# Reading a minibinder's interface with a MerR family regulator

The binder covers a mostly helical surface on a MerR family DNA-binding transcriptional regulator from Betaproteobacteria. The target's helices frame a hydrophobic groove, with charged residues on the rim and a loop along one side.

Target sequence: MSPSPRPTPADDLPEDALPEAGDDAGPLFTITELATEFDITPRAIRFYEDMGLLTPARAGRNRVYTQRDRTRLKLTLRGKRLGLSLQEIKQLVDMYDNQSDTVPQLRAFLGVLDQHRKQLQQQLSDIEVTLAEIAQHEERCHALLAEAGQPVDS

Starting minibinder, with 63 residues and four helices: RTLREFLQRLKGNPRYRPMVEAFERGDMDTFWRLFDEGDMEEEDFQKLDVMIMAQAYYNANFQ

Folding the sequences together gives this model.
Amino acid sequence: MSPSPRPTPADDLPEDALPEAGDDAGPLFTITELATEFDITPRAIRFYEDMGLLTPARAGRNRVYTQRDRTRLKLTLRGKRLGLSLQEIKQLVDMYDNQSDTVPQLRAFLGVLDQHRKQLQQQLSDIEVTLAEIAQHEERCHALLAEAGQPVDS
Amino acid sequence: RTLREFLQRLKGNPRYRPMVEAFERGDMDTFWRLFDEGDMEEEDFQKLDVMIMAQAYYNANFQ
């Protein structure tokens, strides 16, 4: 780790390095580093920023993402994988305790999970049908090539 | 049977106490950081995770 402290009042930002904030800033990330870590595009990260889920600072013309932003991005992507809307993800990230009984909350959440599972199961079924169709065409191609004296190795 | 009551039970474990205290003071940035970094027992993690997500979903859609 390079503890190159930021000069006090002058803005001293190398073009390829994150600015070093004071000791209370924690690690900093570029948009490219986050995109690579989570296997998403920088465009997706910018979209979440526009929706208020990330609040990067600016270092010259570059955006600087903090550990807070990284954690929020992680939560956002997890909620998205589970079928939550962006509005629901915002409630997760900026959560307020409603102090009410968890039973109705869990029942409602089971409903959205069930809906998402059925959607994914339909997608899986469609993929399985397509794979079977591909296999049938491959079998026919191999047979025709063999009839022509041109068999293919596997 | 509330998220707050579950968190109070977790607070008895010194390992989880800073995370619960962050939640109690409304410091959600610290809460999520510790939740993400924590070495929670798998069962405790799964229960807390589901209750948090269920409350967020419910808040967004039912009040």

All structures and changes in binding described here are computed, and no experiment has checked them. Every swap is made in the binder, and each variant is built on and compared with the best design so far, called the reference.

## The groove and its rim

Binder Met53 rests against target Leu82 and Phe109, so what does Met53 to Trp do? The variant scores about level with the reference and is not kept. Trp reaches further across the groove, to target Leu75, Arg78, Gly79, Leu84 and Leu92, but binder Gln55 loses contacts with the target loop, which may offset the gain.

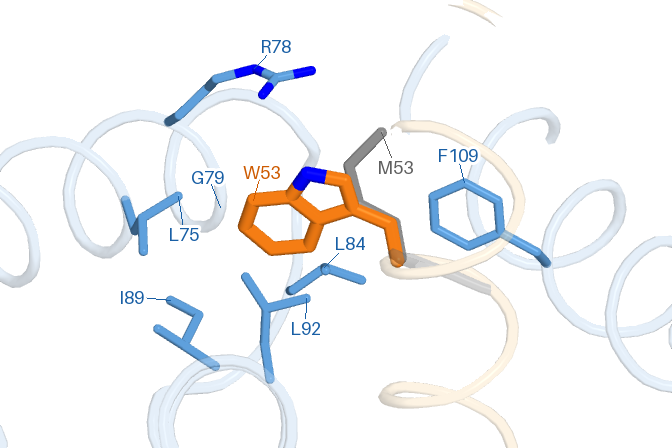
Met53 to Trp, with the old side chain gray, the new one orange, and target residues including Leu75, Leu92 and Phe109 blue. Each close-up shows one of several predicted models, with close polar atoms joined by dashes; the text counts only contacts that most of the models share.

What about Asp36 to Leu, which replaces a salt bridge partner of target Lys74? The modelled interaction gets stronger, and this variant becomes the reference. Leu lies against target Lys74, Leu75 and Arg78. Lys and Arg have long hydrocarbon stems beneath their charges, which probably suit a nonpolar neighbor.

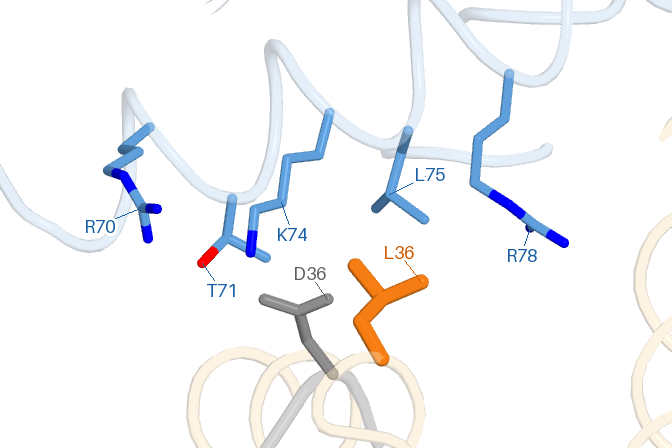
Asp36 to Leu beside target Lys74, Leu75 and Arg78.

## The binder's N terminus and fourth helix

Binder Leu3 only grazes target Met95 and Thr102. How does Leu3 to Trp fare? It scores far below the reference. No reliable bound arrangement emerges, so the contacts cannot tell us why.

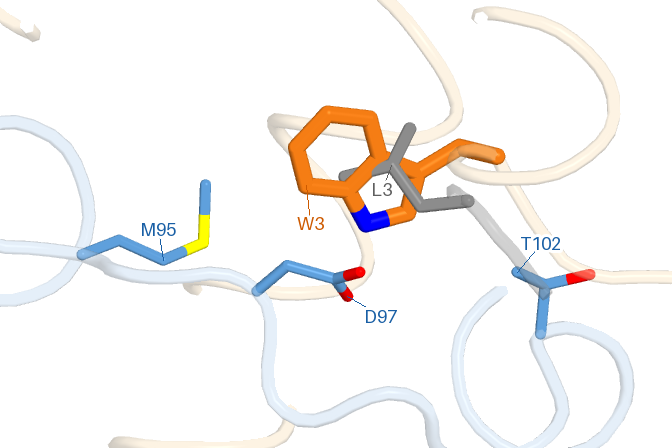
Leu3 to Trp near target Met95, Asp97 and Thr102.

Binder Gln55 hydrogen bonds to the backbone of target Tyr96 and Asn98, while binder Ala56 meets target Gln91 and Leu92. What follows from Gln55 to Ser with Ala56 to Met? The result is a much poorer predicted binder whose placement is uncertain. Ser may be too short to reach the loop, or Met too large for Ala's space.

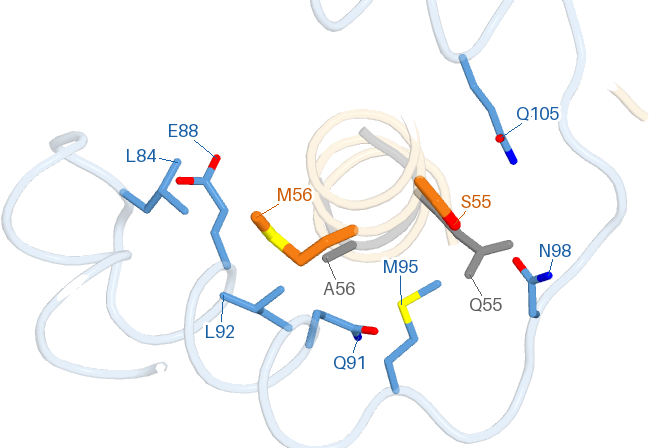
Gln55 to Ser and Ala56 to Met near target Gln91, Leu92 and Asn98.

What happens with Arg1 to Lys, Ala56 to Asn and Asn59 to Val, where the old residues touch target Thr102, Leu92 and Asn98, respectively? The variant is far inferior by the score and cannot be placed with confidence. Val lacks Asn's hydrogen bonding side chain, and position 56 may be crowded, but the effects are not separated.

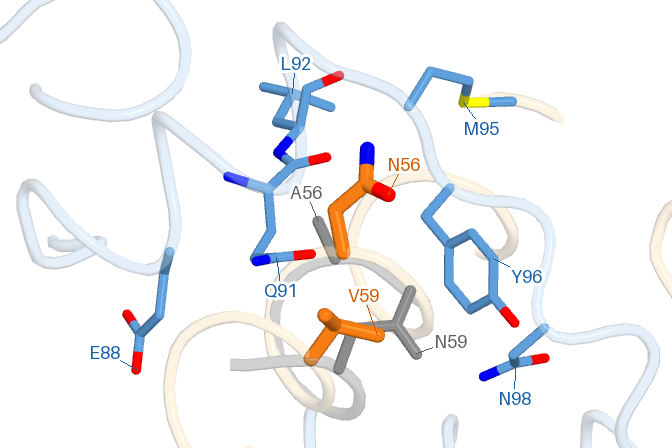
Ala56 to Asn and Asn59 to Val, laid onto the reference's pose, near target Gln91, Leu92 and Asn98.

## Around target Met95 and the groove

Binder Trp32 touches target Thr71, Leu75, Leu92 and Met95, and binder Ile52 also meets that Met. How do Trp32 to Leu and Ile52 to Leu compare? Together they score above the reference, and both are carried forward. Leu32 contacts target Leu75, Val93 and Met95, Leu52 stays on Met95, and binder Met28 now reaches target Tyr96. The leucines may let this patch settle more closely.

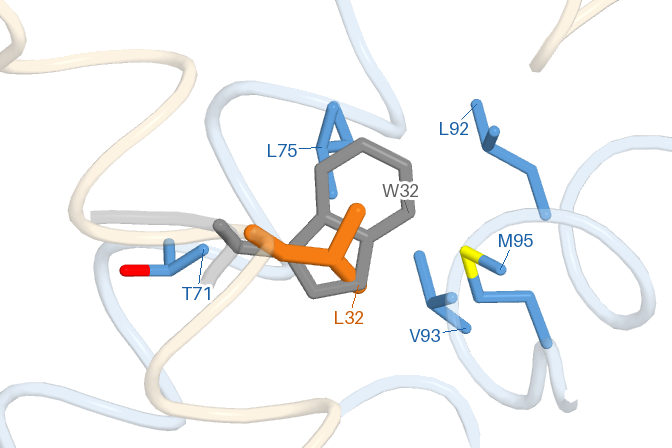
Trp32 to Leu among target Leu75, Val93 and Met95.

Binder Phe23 and Met28 both lean on target Met95 and Asp97, and Met28 also on Tyr96. What comes of Phe23 to Glu with Met28 to Val? The modelled interaction gets weaker. Glu makes no lasting contact and Val retains only target Met95, so the loop has probably lost useful nonpolar cover.

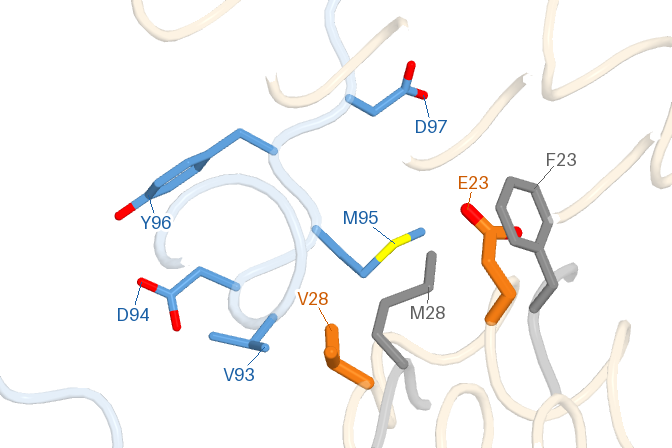
Met28 to Val and Phe23 to Glu beside target Met95, Tyr96 and Asp97.

Binder Arg1 forms a salt bridge with target Asp101, Arg33 touches target Gln67, and Met53 sits on target Leu82 and Phe109. What if Arg1 to Met, Arg33 to Phe and Met53 to Trp are combined? This is a better predicted binder, and it becomes the reference. Met1 keeps the backbone hydrogen bonds to target Thr102, Phe33 stays on target Gln67, and Trp53 spans the groove, this time including target Leu82 and Ile89. That packing may help, but Trp alone made little difference earlier, so the credit belongs to the combination.

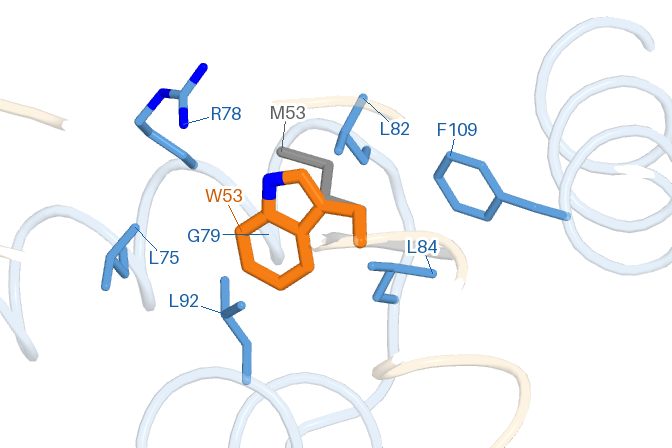
Met53 to Trp among target Leu75, Leu82, Leu92 and Phe109.

## Along the binder's fourth helix

Binder Ala54 faces target Gln105, Leu106 and Phe109, Ala56 faces target Gln91 and Leu92, and Tyr58 covers target Pro104, Gln105 and Ala108. What do Ala54 to Leu, Ala56 to Ile and Tyr58 to Trp bring? The variant scores far below the reference, with no dependable position on the target. Alanines let helices approach closely, and larger side chains may hold them apart.

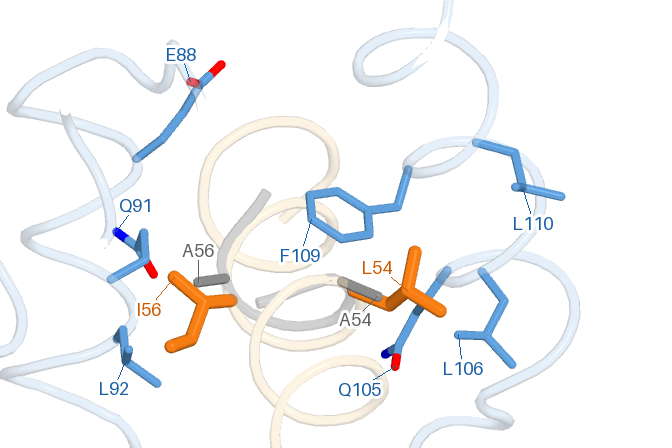
Ala56 to Ile and Ala54 to Leu, laid onto the reference's pose, near target Leu92, Leu106 and Phe109.

What does Tyr58 to Ile do alone, in place of the ring over target Pro104, Gln105 and Ala108? The modelled interaction gets much weaker. Ile touches only Gln105, suggesting that a short, branched side chain cannot cover this stretch of target helix.

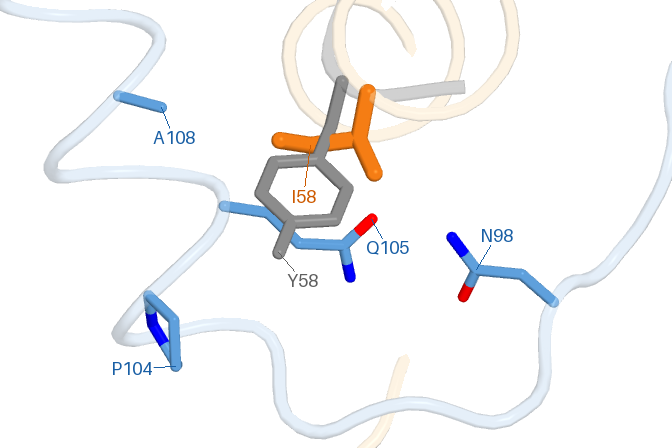
Tyr58 to Ile beside target Pro104, Gln105 and Ala108.

Binder Phe23 and Leu52 share target Met95, and Gln55 now rests on target Gln105. How do Phe23 to Leu, Leu52 to Ile and Gln55 to His fare together? They make a far poorer predicted binder. His adds contacts with target Met95 and Tyr96, but Leu23 has no stable partner and Ile52 keeps only target Leu92. Shape may matter here as well as hydrophobicity.

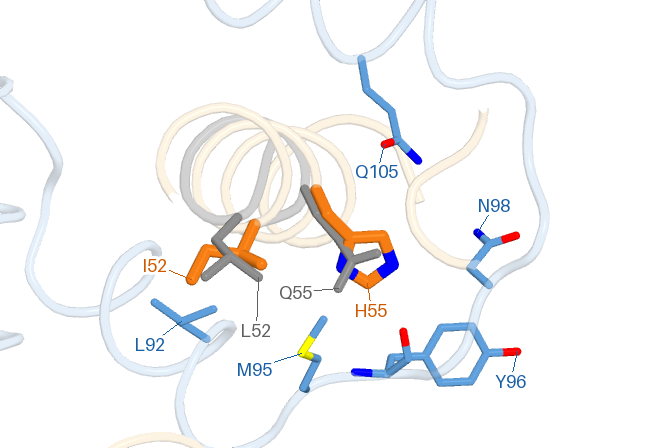
Gln55 to His and Leu52 to Ile near target Leu92, Met95 and Tyr96.

And Gln55 to Asn, which shortens the amide lying against target Gln105? It is inferior by the score. Asn hydrogen bonds with target Asn98 and Gln105, yet binder Phe23 leaves target Met95 and binder Met28 leaves target Tyr96. The new bonds apparently do not repay the lost packing.

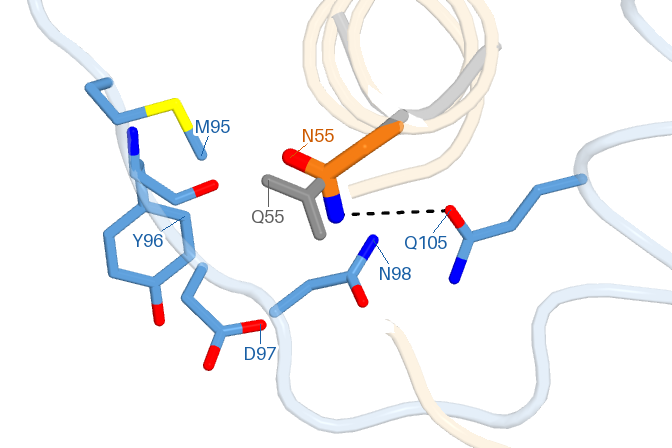
Gln55 to Asn near target Tyr96, Asn98 and Gln105.

Binder Leu3 brushes the target loop, Phe33 touches target Gln67, and Gln55 meets target Gln105. Where do Leu3 to Met, Phe33 to Arg and Gln55 to Glu leave the design? It scores far below the reference, and its docking is unresolved. Repulsion between Glu and target Asp97 is one possibility, though there are no contacts to check it against.

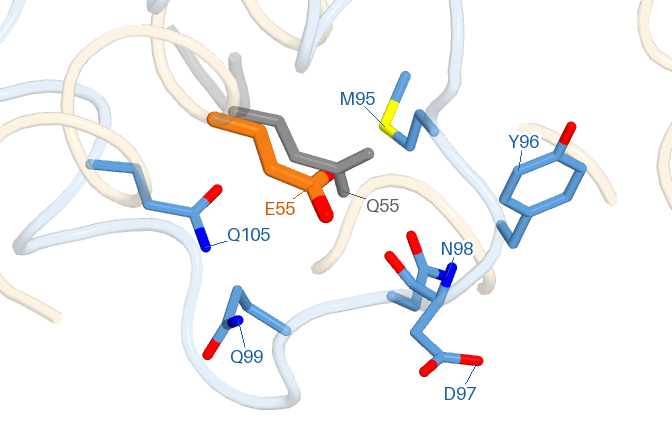
Gln55 to Glu near target Asp97, Asn98 and Gln105.

What about Ala56 to Asn, opposite target Gln91 and Leu92, paired with Phe62 to Val, opposite target Ala108? Predicted binding is much poorer, and no trustworthy complex results. Every variant that enlarges Ala56 ends this way, which suggests a tight space, although each also carries other swaps.

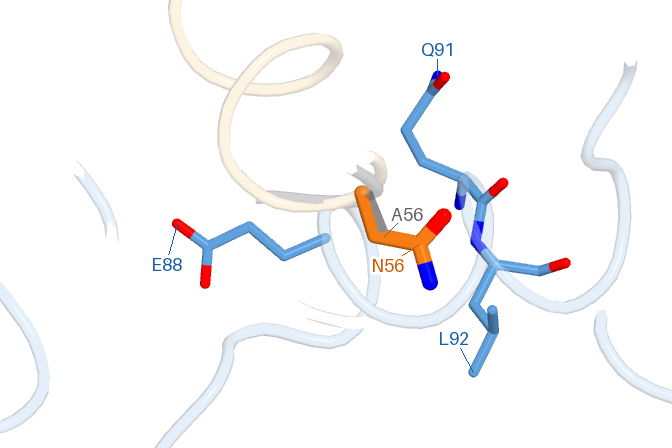
Ala56 to Asn, laid onto the reference's pose, beside target Glu88, Gln91 and Leu92.

## The flanks of the interface

Binder Leu36 lies on target Lys74, Leu75 and Arg78, so how does Leu36 to Lys compare? The modelled interaction becomes far weaker. Lys packs only against target Lys74 and brings its positive charge close to target Arg78. Repulsion and lost packing probably both contribute.

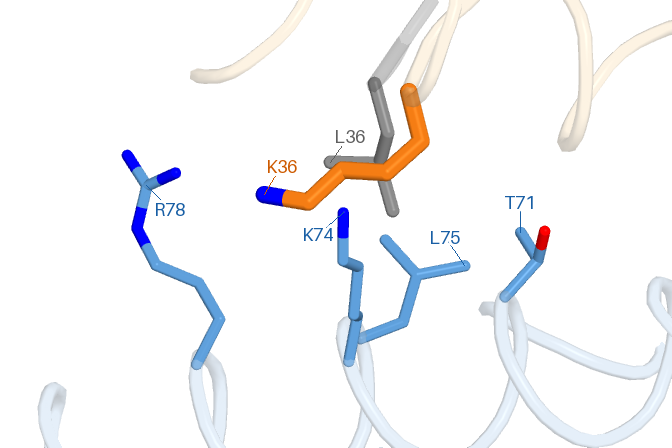
Leu36 to Lys beside target Lys74, Leu75 and Arg78.

Binder Thr2 touches target Gln99 and Ser100, Phe23 covers target Met95 and Asp97, and Asp29 pairs with target Arg68. What follows from Thr2 to Phe, Phe23 to Asp and Asp29 to Gln? The variant is far inferior by the score. Phe2 meets target Ser100 and Asp101, Asp23 hydrogen bonds to target Tyr96 and Asn98, and Gln29 touches target Arg68 without a salt bridge. Losing that bridge or the ring at position 23 could explain the drop.

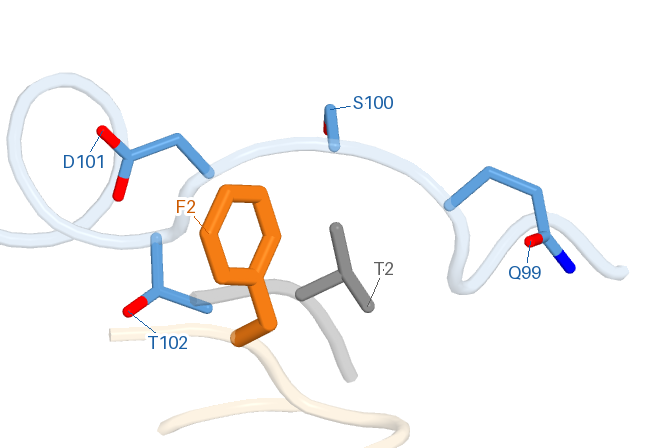
Thr2 to Phe near target Gln99, Ser100 and Asp101.

What does Tyr57 to Asn do, where the ring spans target Glu88, Ala108, Phe109 and Val112? It gives a much poorer predicted binder. Asn hydrogen bonds to target Glu88 and still touches Phe109, but probably cannot replace a ring bridging two target helices.

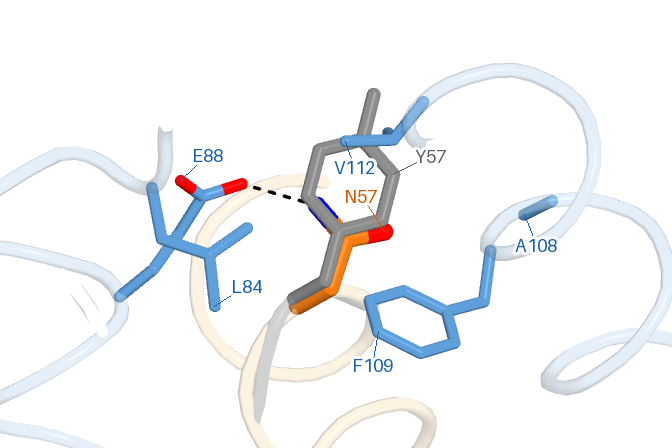
Tyr57 to Asn among target Glu88, Phe109 and Val112.

Binder Phe31 contacts target Met95, while Phe45 only skims target Arg78. How do Phe31 to Ile and Phe45 to Ile turn out? The pair scores far below the reference. Neither Ile holds a consistent target contact, and binder Phe23 and Leu32 also lose target Met95. The rings may help organize the binder's own core.

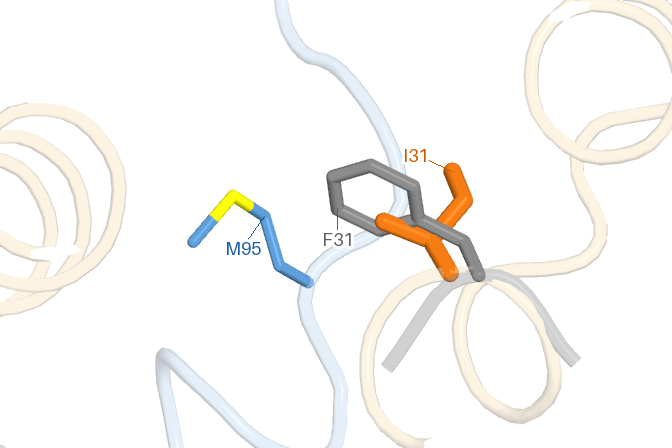
Phe31 to Ile beside target Met95.

What of Tyr58 to Trp, over target Pro104, Gln105 and Ala108, together with Ala60 to Leu, against target Glu88? The modelled interaction gets much weaker. Trp keeps Tyr's partners and Leu adds target Gln87 and Gln91, but binder Phe23, Met28 and Leu32 lose contacts with the target loop. The added bulk may tilt the binder away from that patch.

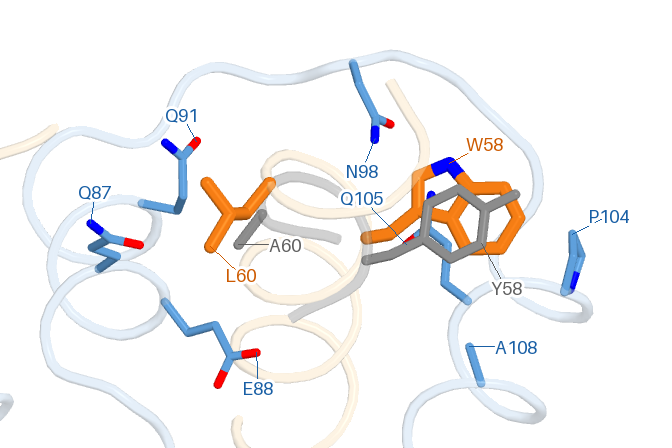
Tyr58 to Trp and Ala60 to Leu near target Glu88, Gln91, Pro104 and Ala108.

## The whole interface

The best design carries Arg1 to Met, Trp32 to Leu, Arg33 to Phe, Asp36 to Leu, Ile52 to Leu and Met53 to Trp. It is a far better predicted binder than the start.

Its sequence: MTLREFLQRLKGNPRYRPMVEAFERGDMDTFLFLFLEGDMEEEDFQKLDVMLWAQAYYNANFQ

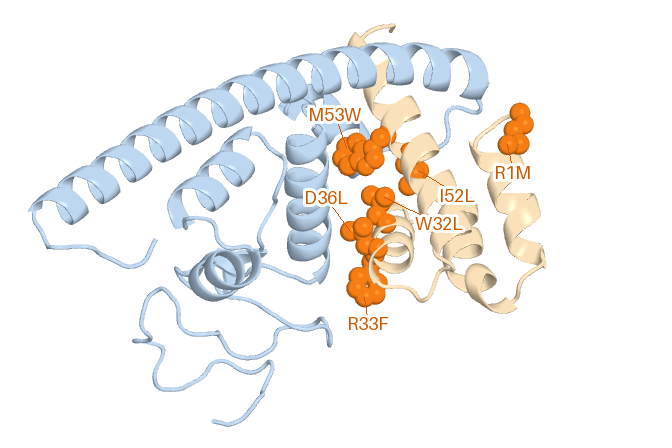
The final complex, with the target pale blue, the binder pale orange, and side chains that differ from the start as orange spheres.

The predictions favor a binder whose fourth helix lies close along the groove, with aromatic Tyr57 and Tyr58 against the target's helices and Gln rather than Asn at position 55. On the basic rim, they favor nonpolar Leu at binder position 36 over either Asp or Lys. Single swaps support each of these choices.

Combined swaps give less certain guidance. They favor small side chains at binder positions 54, 56 and 60, and a nonpolar cluster of binder Phe23, Met28, Phe31, Leu32 and Leu52 around target Met95. Binder Trp53 fills the groove, though it scores higher only in company with other swaps.

The predictions argue against adding bulk where helices meet, placing positive charge beside target Arg78, and trading broad aromatic packing for hydrogen bonds. Weigh any new contact against what is lost elsewhere, especially around target Met95.